Mutations in an antibody Fv against a DUF4406 domain-containing protein

The target is a DUF4406 domain-containing protein: MKKAMLSQPMAGKTDEEIVATREKAIKVLEEKGYEVVNTLFTDEWYSTDAMKERGVVQIPLCFLAKSLENMSLCHAAYFCKGWENARGCKIEHDAAVAYGLDIIYEEA

The starting Fv, with VH and VL each numbered sequentially: VH: QVQLVQSGAEVKKPGSSVKVSCKASGYTFTEYYISWVRQAPGQGLEWIGGINPYDGDTNYNAKFQGRVTITVDKSTTTAYMELSSLRSEDTAVYFCARVEGDYYFIEKIVWGQGTTVTVSS VL: DIQMTQSPSSLSASVGDRVTITCKASQSINDRLAWYQQKPGKAPKFLIYAGIPDKSGVPDRFSGSGSGTDFTLTISSLQPEDFATYFCQQLRKLPFTFGQGTKLEIK

A model of the two together, with the target as the first chain:
Amino acid sequence: MKKAMLSQPMAGKTDEEIVATREKAIKVLEEKGYEVVNTLFTDEWYSTDAMKERGVVQIPLCFLAKSLENMSLCHAAYFCKGWENARGCKIEHDAAVAYGLDIIYEEA
Amino acid sequence: QVQLVQSGAEVKKPGSSVKVSCKASGYTFTEYYISWVRQAPGQGLEWIGGINPYDGDTNYNAKFQGRVTITVDKSTTTAYMELSSLRSEDTAVYFCARVEGDYYFIEKIVWGQGTTVTVSS
Amino acid sequence: DIQMTQSPSSLSASVGDRVTITCKASQSINDRLAWYQQKPGKAPKFLIYAGIPDKSGVPDRFSGSGSGTDFTLTISSLQPEDFATYFCQQLRKLPFTFGQGTKLEIK
């Protein structure tokens, strides 16, 4: 089964908004035949305390690194509405294009 | 060189409305959430609401729901907060703030200089 | 709404002292807590989010700790410019509530 990663704006959003956006995107991607990789970074390794303890200085960059690792498992990347004005999403988009992933955009 | 410059002080009568502006410069306006916060004289800080300038999506503190409207004008890179049915307890300094973050993390918050709104008869 | 309670409400200290200010949330906010410094007549200044200080303007003497419901701001060696009011704010759930503030005064 082909895998997809999800790129969604997160800054300024509540946990409920982030989860709702992900659930909507999962329904679309599963209907298209993709297995969606986990993009929520909720394990303890990515808590701020754990990252600080292992010497992470650039917290958002550490999240981006994990996002790119997830992308390496995937055939496609799905870009949620608003991605073009979120720094992390724009970098993920550039990577997906440069490395030839299938690109899927959320429709209005 | 990020700047948030707010409109000048306002003196209002009870029952009227006030619209405070927050002119943003030095960055791409649509990329960052704008938050509005107030501080009554000698009091703490109170979150009013915020807006995503990209799509105009808003969140409000339920305390102000029905009396507050937050908007943006992308062409002038300006955010607005309008508070209606003013009461004396709405006397406060009103601040806009730009929230800079990525993923789950907030890196920086830049504040406007504040706008004093006085509601008196 | 998530209630944010700061302790103490005011504190007198001398230059060079180690100061701690606490902030307690009525329910878990994970690590989504900001600290601000405010001097009279000025806008608040962002200090720390999720225990990580803003690198561009926050002296090393400022540190934040805690997660869940109990949070601490520490100033390791108080300087004259640190006398101000300090606020915490939770950023997990709407509305994004502030603590009532802690006024740090010179002894």
């Amino acid at each position: 089964m082909k895998k997809a990663m999800l790129s969604q704006p997160m800054a300024g959003k509540t946990d409920e908004e982030i989860v709702a956006t992900r659930e909507k995107a999962i329904k679309v991607l599963e209907e298209k035949g993709y297995e969606v990789v986990n993009t929520l970074f909720t394990d303890e390794w990515y808590s701020t305390d754990a990252m600080k303890e292992r010497g992470v200085v650039q917290i958002p960059l550490c999240f981006l690194a994990k996002s790119l690792e997830n992308m390496s498992l995937c055939h496609a990347a799905y870009f949620c509405k608003g991605w073009e004005n979120a720094r992390g999403c724009k970098i993920e988009h550039d990577a997906a294009v440069a490395y030839g992933l299938d690109i899927i955009y959320e429709e209005a | 060189q990020v700047q948030l410059v707010q409109s000048g002080a306002e003196v209002k009568k009870p029952g009227s409305s006030v619209k405070v502006s927050c002119k943003a410069s030095g960055y791409t306006f649509t990329e960052y959430y704008i938050s509005w916060v107030r501080q009554a004289p000698g009091q703490g800080l109170e979150w009013i609401g915020g807006i995503n300038p990209y799509d105009g999506d808003t969140n409000y503190n339920a305390k102000f729901q029905g009396r507050v409207t937050i908007t943006v004008d992308k062409s002038t890179t300006t955010a607005y907060m309008e508070l209606s049915s003013l009461r004396s307890e709405d006397t406060a300094v009103y601040f806009c703030a730009r929230v800079e973050g990525d993923y789950y993390f907030i890196e920086k918050i830049v504040w406007g200089q504040g706008t004093t709104v006085t509601v008196s008869s | 709404d998530i209630q944010m309670t700061q302790s103490p409400s005011s504190l007198s200290a001398s230059v060079g002292d180690r100061v701690t200010i606490t902030c307690k949330a009525s329910q878990s906010i994970n690590d989504r807590l900001a600290w601000y410094q405010q001097k009279p007549g000025k806008a608040p200044k962002f200090l720390i989010y999720a225990g990580i200080p803003d690198k561009s303007g926050v002296p090393d003497r400022f540190s934040g700790s805690g997660s869940g419901t109990d949070f601490t701001l520490t100033i390791s060696s108080l300087q004259p410019e640190d006398f101000a009011t300090y606020f915490c704010q939770q950023l997990r759930k709407l509305p994004f509530t502030f603590g009532q503030g802690t006024k740090l005064e010179i002894k």

All structures here are computer models of the Fv with its target, and all outcomes are predicted from them rather than measured.

How does VH Glu31Asp, in CDR-H1, compare with the starting design? It scores about the same, so the start remains the best design so far. Like glutamate, the shorter aspartate rests against target Asn85 and forms a salt bridge with target Lys90. Either acid apparently has enough reach.

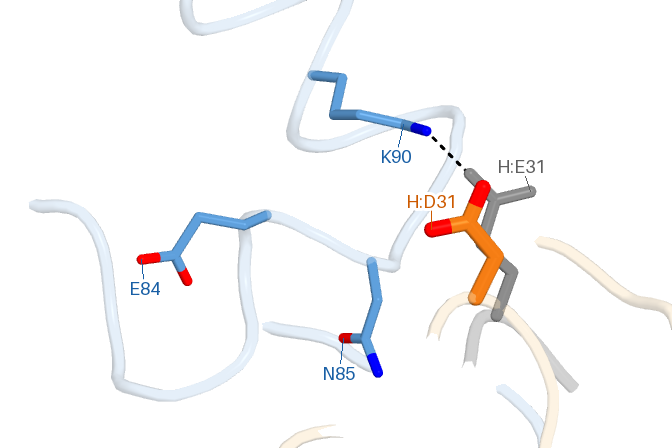
VH Glu31Asp, with the old side chain in gray, the new one in orange, and target Glu84, Asn85 and Lys90 in blue. Dashes in these pictures mark polar contacts in a single prediction; the text counts only contacts that most of the models share.

What does VH Tyr103Met do in CDR-H3? It scores far below the start. The tyrosine lies against target Phe41, Pro60, Phe63, Leu64 and Gly88 and hydrogen-bonds to target Glu92, while its backbone bonds to that of target Ala11. The methionine variant cannot be placed reliably on the target. A flexible chain with neither ring nor hydroxyl is probably a poor match for this largely hydrophobic site and its glutamate.

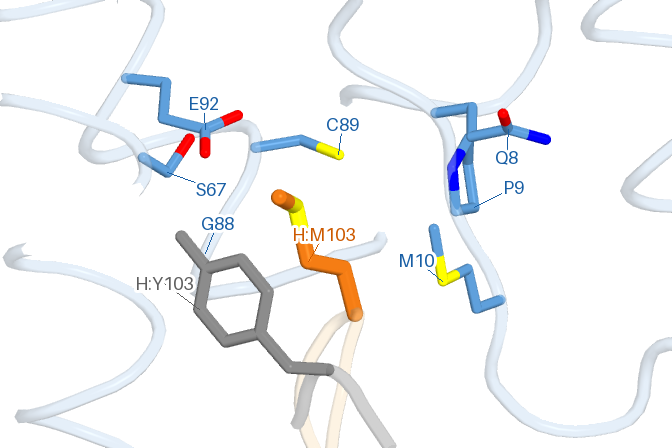
VH Tyr103Met with target Gln8, Pro9, Met10, Ser67, Gly88, Cys89 and Glu92.

Further along CDR-H3, how does VH Glu107Asn fare? This variant scores below the start. Glutamate touches target Pro60 and makes a salt bridge with target Arg87, whereas asparagine offers only a hydrogen bond to the arginine. VH Glu31 also loses its packing against target Asn85. The position seems to benefit from glutamate's charge, its length or both.

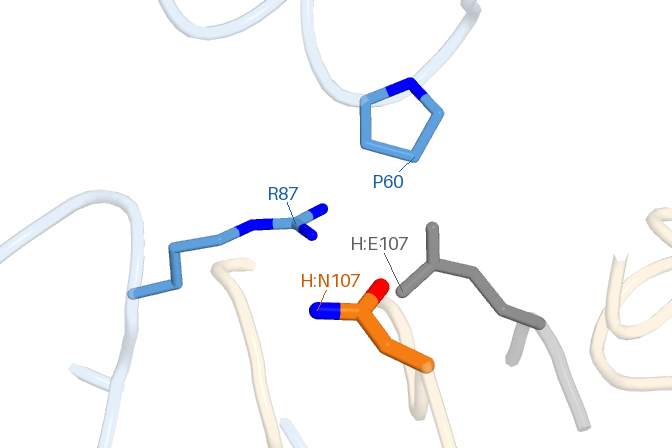
VH Glu107Asn beside target Pro60 and Arg87.

What follows from VH Tyr33Asp in CDR-H1? The design scores about level with the start, which is retained. Tyrosine only grazes target Gly12, and aspartate only grazes target Lys13. Elsewhere, the backbone of VH Thr30 loses its hydrogen bond to target Asn85, while VH Asp57 no longer sits near the like charge of target Glu17. These changes may offset each other.

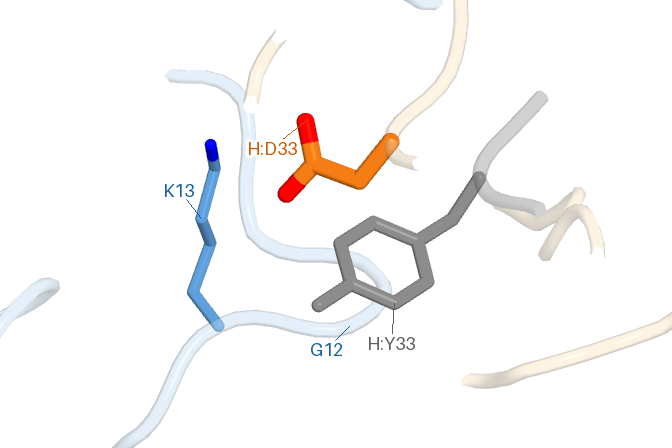
VH Tyr33Asp near target Gly12 and Lys13.

Where does VH Asp102Gln, in CDR-H3, place the design? It scores below the start. Aspartate contacts target Pro60, forms a salt bridge with target Arg87 and hydrogen-bonds to the backbone of target Gly88. Glutamine lies against the proline and glycine but holds the arginine by a hydrogen bond alone, and VH Tyr103 loses its contact with that glycine. As at VH 107, a neutral amide appears to be a poorer partner for the arginine than an acid.

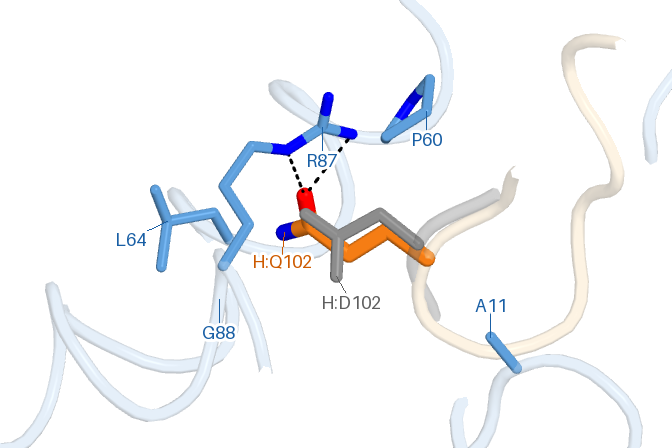
VH Asp102Gln with target Ala11, Pro60, Leu64, Arg87 and Gly88.

In CDR-L1, what is the effect of VL Asp31His? The result scores below the start. Aspartate hydrogen-bonds to both the side chain and the backbone of target Thr48, while histidine finds no lasting contact. The Fv shifts on the target, and VH Tyr104 loses touch with target Ile18. This suggests that the small carboxylate helps hold the binder in position.

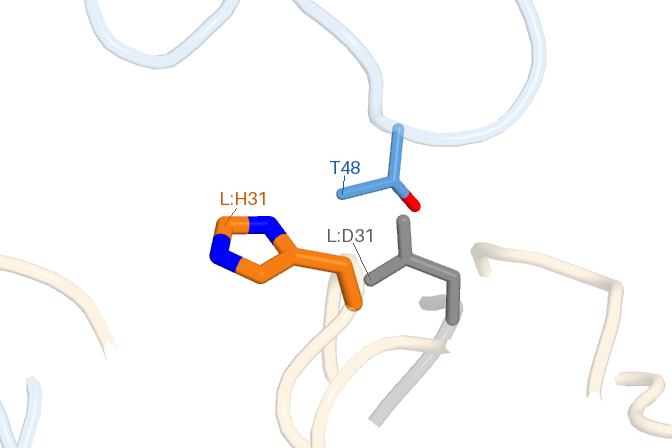
VL Asp31His beside target Thr48.

How does the design respond to VH Asp102Trp? It scores far below the start, and the modeling yields no trustworthy arrangement of the complex. Tryptophan cannot replace the aspartate's salt bridge with target Arg87. Since glutamine also lacks the charge but costs less, the bulky indole probably adds a problem of fit.

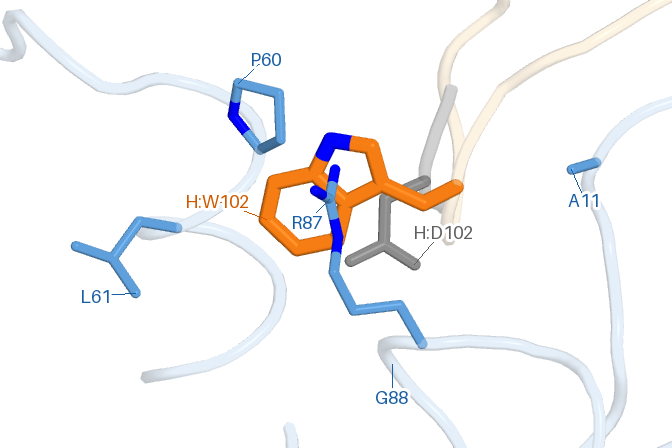
VH Asp102Trp with target Ala11, Pro60, Leu61, Arg87 and Gly88.

What happens when VH Glu31Asn puts an amide in CDR-H1? It scores much like the start and is not carried forward. Asparagine still touches target Asn85 but gives up the salt bridge with target Lys90, while VH Asn52 gains a hydrogen bond to target Asn85. The charge here seems dispensable, in contrast to the charges facing target Arg87, although the new bond may compensate.

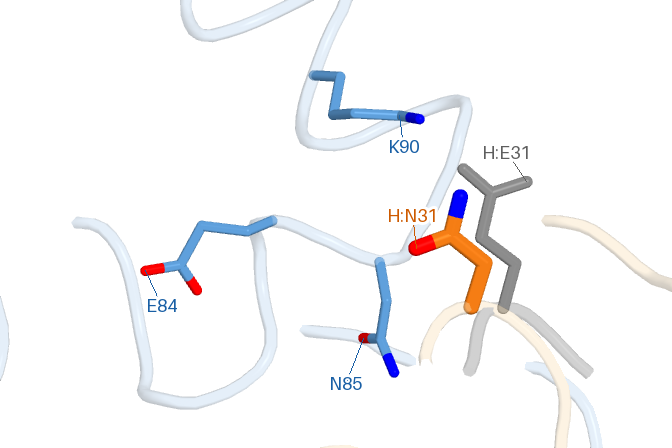
VH Glu31Asn near target Glu84, Asn85 and Lys90.

How does VL Ile52Val, in CDR-L2, compare? It scores on a par with the start, which stays in place. Isoleucine rests against target Thr48 and Lys52, and the smaller valine only just reaches them. The backbone hydrogen bond from VH Thr30 to target Asn85 also disappears. These contacts appear to contribute little.

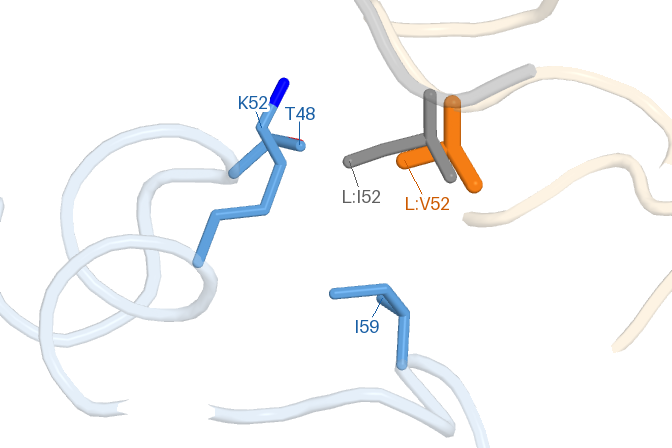
VL Ile52Val with target Thr48, Lys52 and Ile59.

What comes of VH Tyr103Glu? This mutation scores far below the start. No dependable binding geometry emerges, so the glutamate's contacts are unknown. A likely explanation is that it removes the ring from hydrophobic neighbors such as target Phe63 and Leu64 and brings a negative charge toward target Glu92, the tyrosine's hydrogen-bond partner.

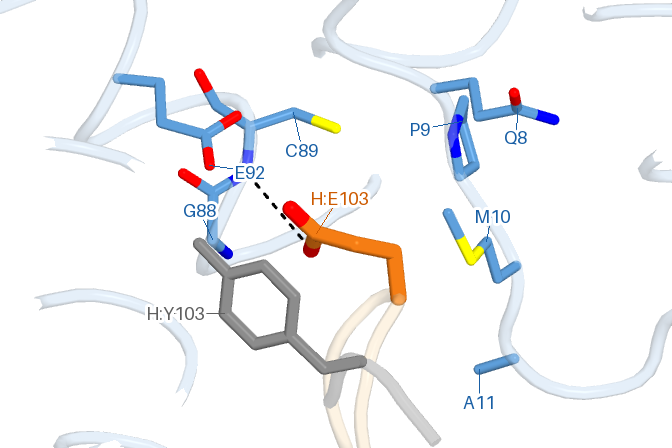
VH Tyr103Glu with target Gln8, Pro9, Met10, Ala11, Gly88, Cys89 and Glu92.

In CDR-L3, how does VL Leu94Arg fare? It scores above the start and becomes the best design so far. Leucine simply leans on target Thr14. Arginine keeps that contact, hydrogen-bonds to the backbone of target Gly12 and forms a salt bridge with target Glu17. In addition, VL Arg92 gains a salt bridge with target Glu16, and VH Asp57 is no longer close to target Glu17. A long, positive side chain plausibly suits this acidic stretch because it can both pack and pair with a carboxylate.

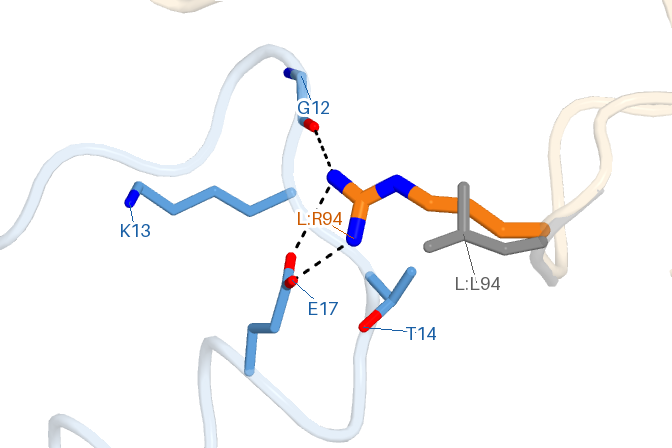
VL Leu94Arg beside target Gly12, Lys13, Thr14 and Glu17.

With VL Arg94 in place, what does VH Asn52Ile do in CDR-H2? It scores above the best design so far and is carried forward. Asparagine has no stable contact, whereas isoleucine settles against target Gly12 and Lys13. Around it, VH Tyr33 packs against target Gly12, VH Asp57 forms a salt bridge with target Lys13, and VH Tyr103 hydrogen-bonds to the backbone of target Gly88. VH Tyr54 lets go of target Glu84, and VH Asp102 of target Pro60. The branched, nonpolar side chain may seat the target's glycine and lysine well enough to outweigh these losses.

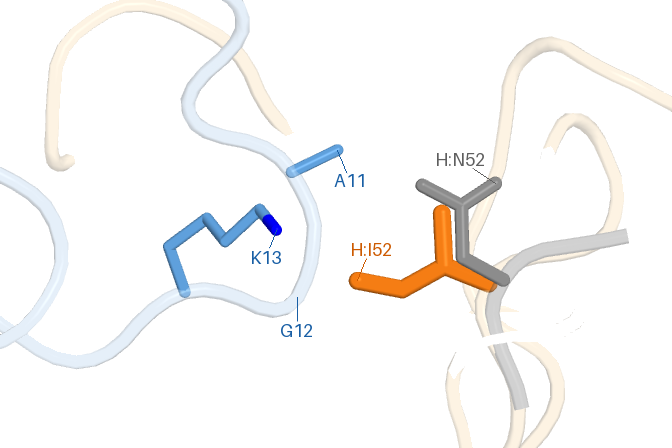
VH Asn52Ile with target Ala11, Gly12 and Lys13.

How does VL Asn30Ser, in CDR-L1, affect the design carrying both mutations? The two versions score about alike, and the serine is not kept. Asparagine merely brushes target Asp15, and serine makes no persistent contact, though VL Ile52 picks up target Ile59. There seems to be little at stake in this exchange at the interface's edge.

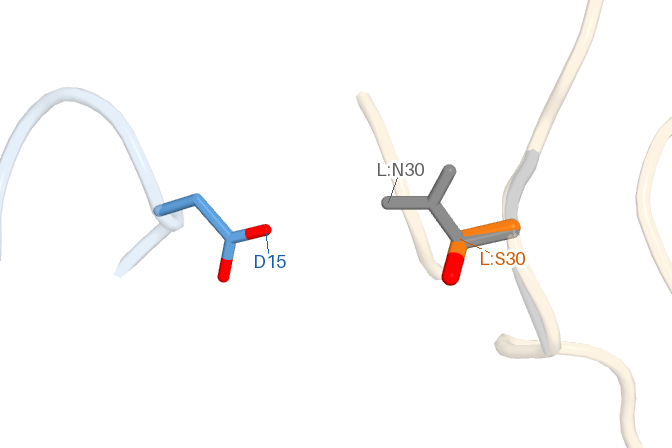
VL Asn30Ser near target Asp15.

What does the trial of VH Tyr103Gln show? It scores below the best design so far. Glutamine keeps the hydrogen bond to target Glu92, touches target Met10, Gly88 and Cys89, and bonds to the cysteine's backbone. However, it lacks the ring's contacts with target Pro60, Phe63 and Leu64. Hydrogen bonds from VH 102 and 103 to the backbone of target Gly88 also go, as does the contact of VH Tyr104 with target Ile18. The amide seems to reproduce part of tyrosine's polar role without its hydrophobic fit.

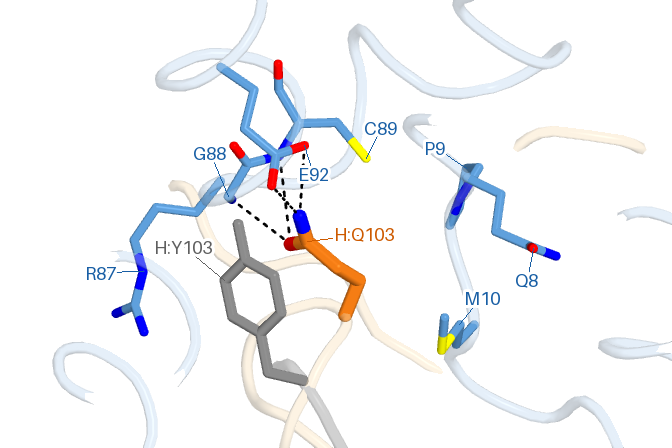
VH Tyr103Gln with target Gln8, Pro9, Met10, Arg87, Gly88, Cys89 and Glu92.

Where does VL Arg92Phe, in CDR-L3, land? It scores roughly even with the best design so far, so arginine stays. Salt bridges with target Asp15 and Glu16 give way to a ring that only skims target Thr14 and Asp15. VL Phe96 gains contact with target Thr14, while VL Ala50 stops packing against target Thr48. The contacts do not explain why the lost bridges cost so little.

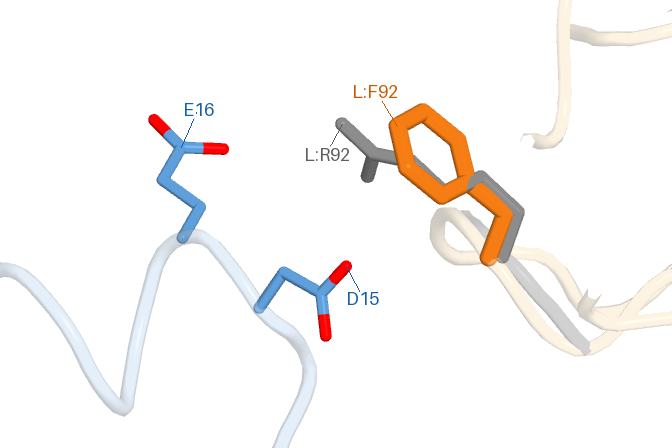
VL Arg92Phe beside target Asp15 and Glu16.

What is the effect of VH Tyr104Gly in CDR-H3? It scores above the best design so far and is kept. Tyrosine lies against target Met10, Ile18, Phe41 and Phe63, while glycine hardly reaches the methionine. VH Asp102 gains packing against target Pro60 and Arg87. Meanwhile, VH Glu31 loses its packing against target Asn85, VL Ala50 its packing against target Thr48, and VH Tyr103 its hydrogen bond to the backbone of target Gly88. Contacts alone do not account for the gain. Perhaps the small, flexible glycine relieves crowding or lets the loop settle more comfortably.

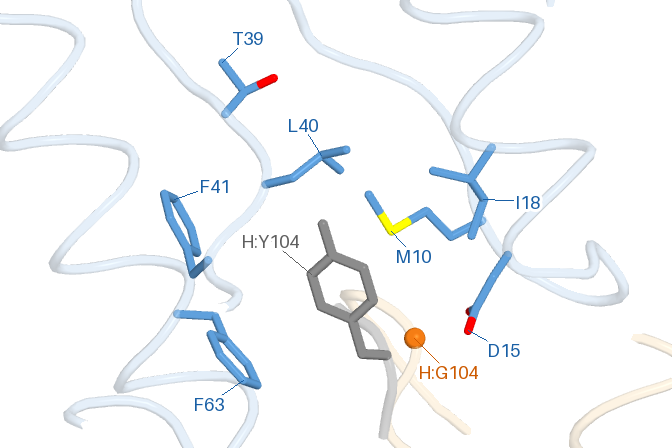
VH Tyr104Gly with target Met10, Asp15, Ile18, Thr39, Leu40, Phe41 and Phe63.

The best design overall is VL Leu94Arg + VH Asn52Ile + VH Tyr104Gly, which scores far above the start and has a confidently predicted interface: VH: QVQLVQSGAEVKKPGSSVKVSCKASGYTFTEYYISWVRQAPGQGLEWIGGIIPYDGDTNYNAKFQGRVTITVDKSTTTAYMELSSLRSEDTAVYFCARVEGDYGFIEKIVWGQGTTVTVSS VL: DIQMTQSPSSLSASVGDRVTITCKASQSINDRLAWYQQKPGKAPKFLIYAGIPDKSGVPDRFSGSGSGTDFTLTISSLQPEDFATYFCQQLRKRPFTFGQGTKLEIK

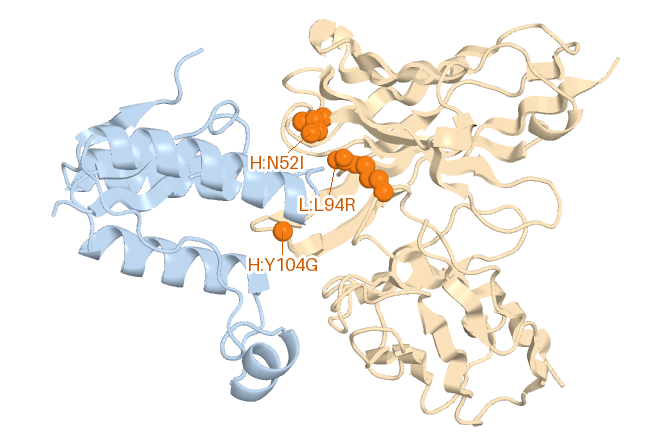
The whole final complex, with the target in pale blue, the binder in pale orange and the side chains that differ from the start as orange spheres.

Against this target, the predictions favor a binder anchored by CDR-H3. Tyrosine is preferred at VH 103, where it meets target Pro60, Phe63 and Leu64 and hydrogen-bonds to target Glu92, and acids are preferred at VH 102 and 107, facing target Arg87. Around this core, the models favor aspartate at VL 31 for target Thr48, arginine at VL 94 for target Glu17, nonpolar isoleucine at VH 52 against target Gly12 and Lys13, and glycine over tyrosine at VH 104. VH 31 and 33 and VL 30, 52 and 92 tolerate the mutations tried.

The predictions argue against methionine, glutamate or glutamine at VH 103, neutral replacements for the acids beside target Arg87 (especially tryptophan at VH 102), and histidine at VL 31. They also suggest that a side chain with extensive contacts is not always worth keeping.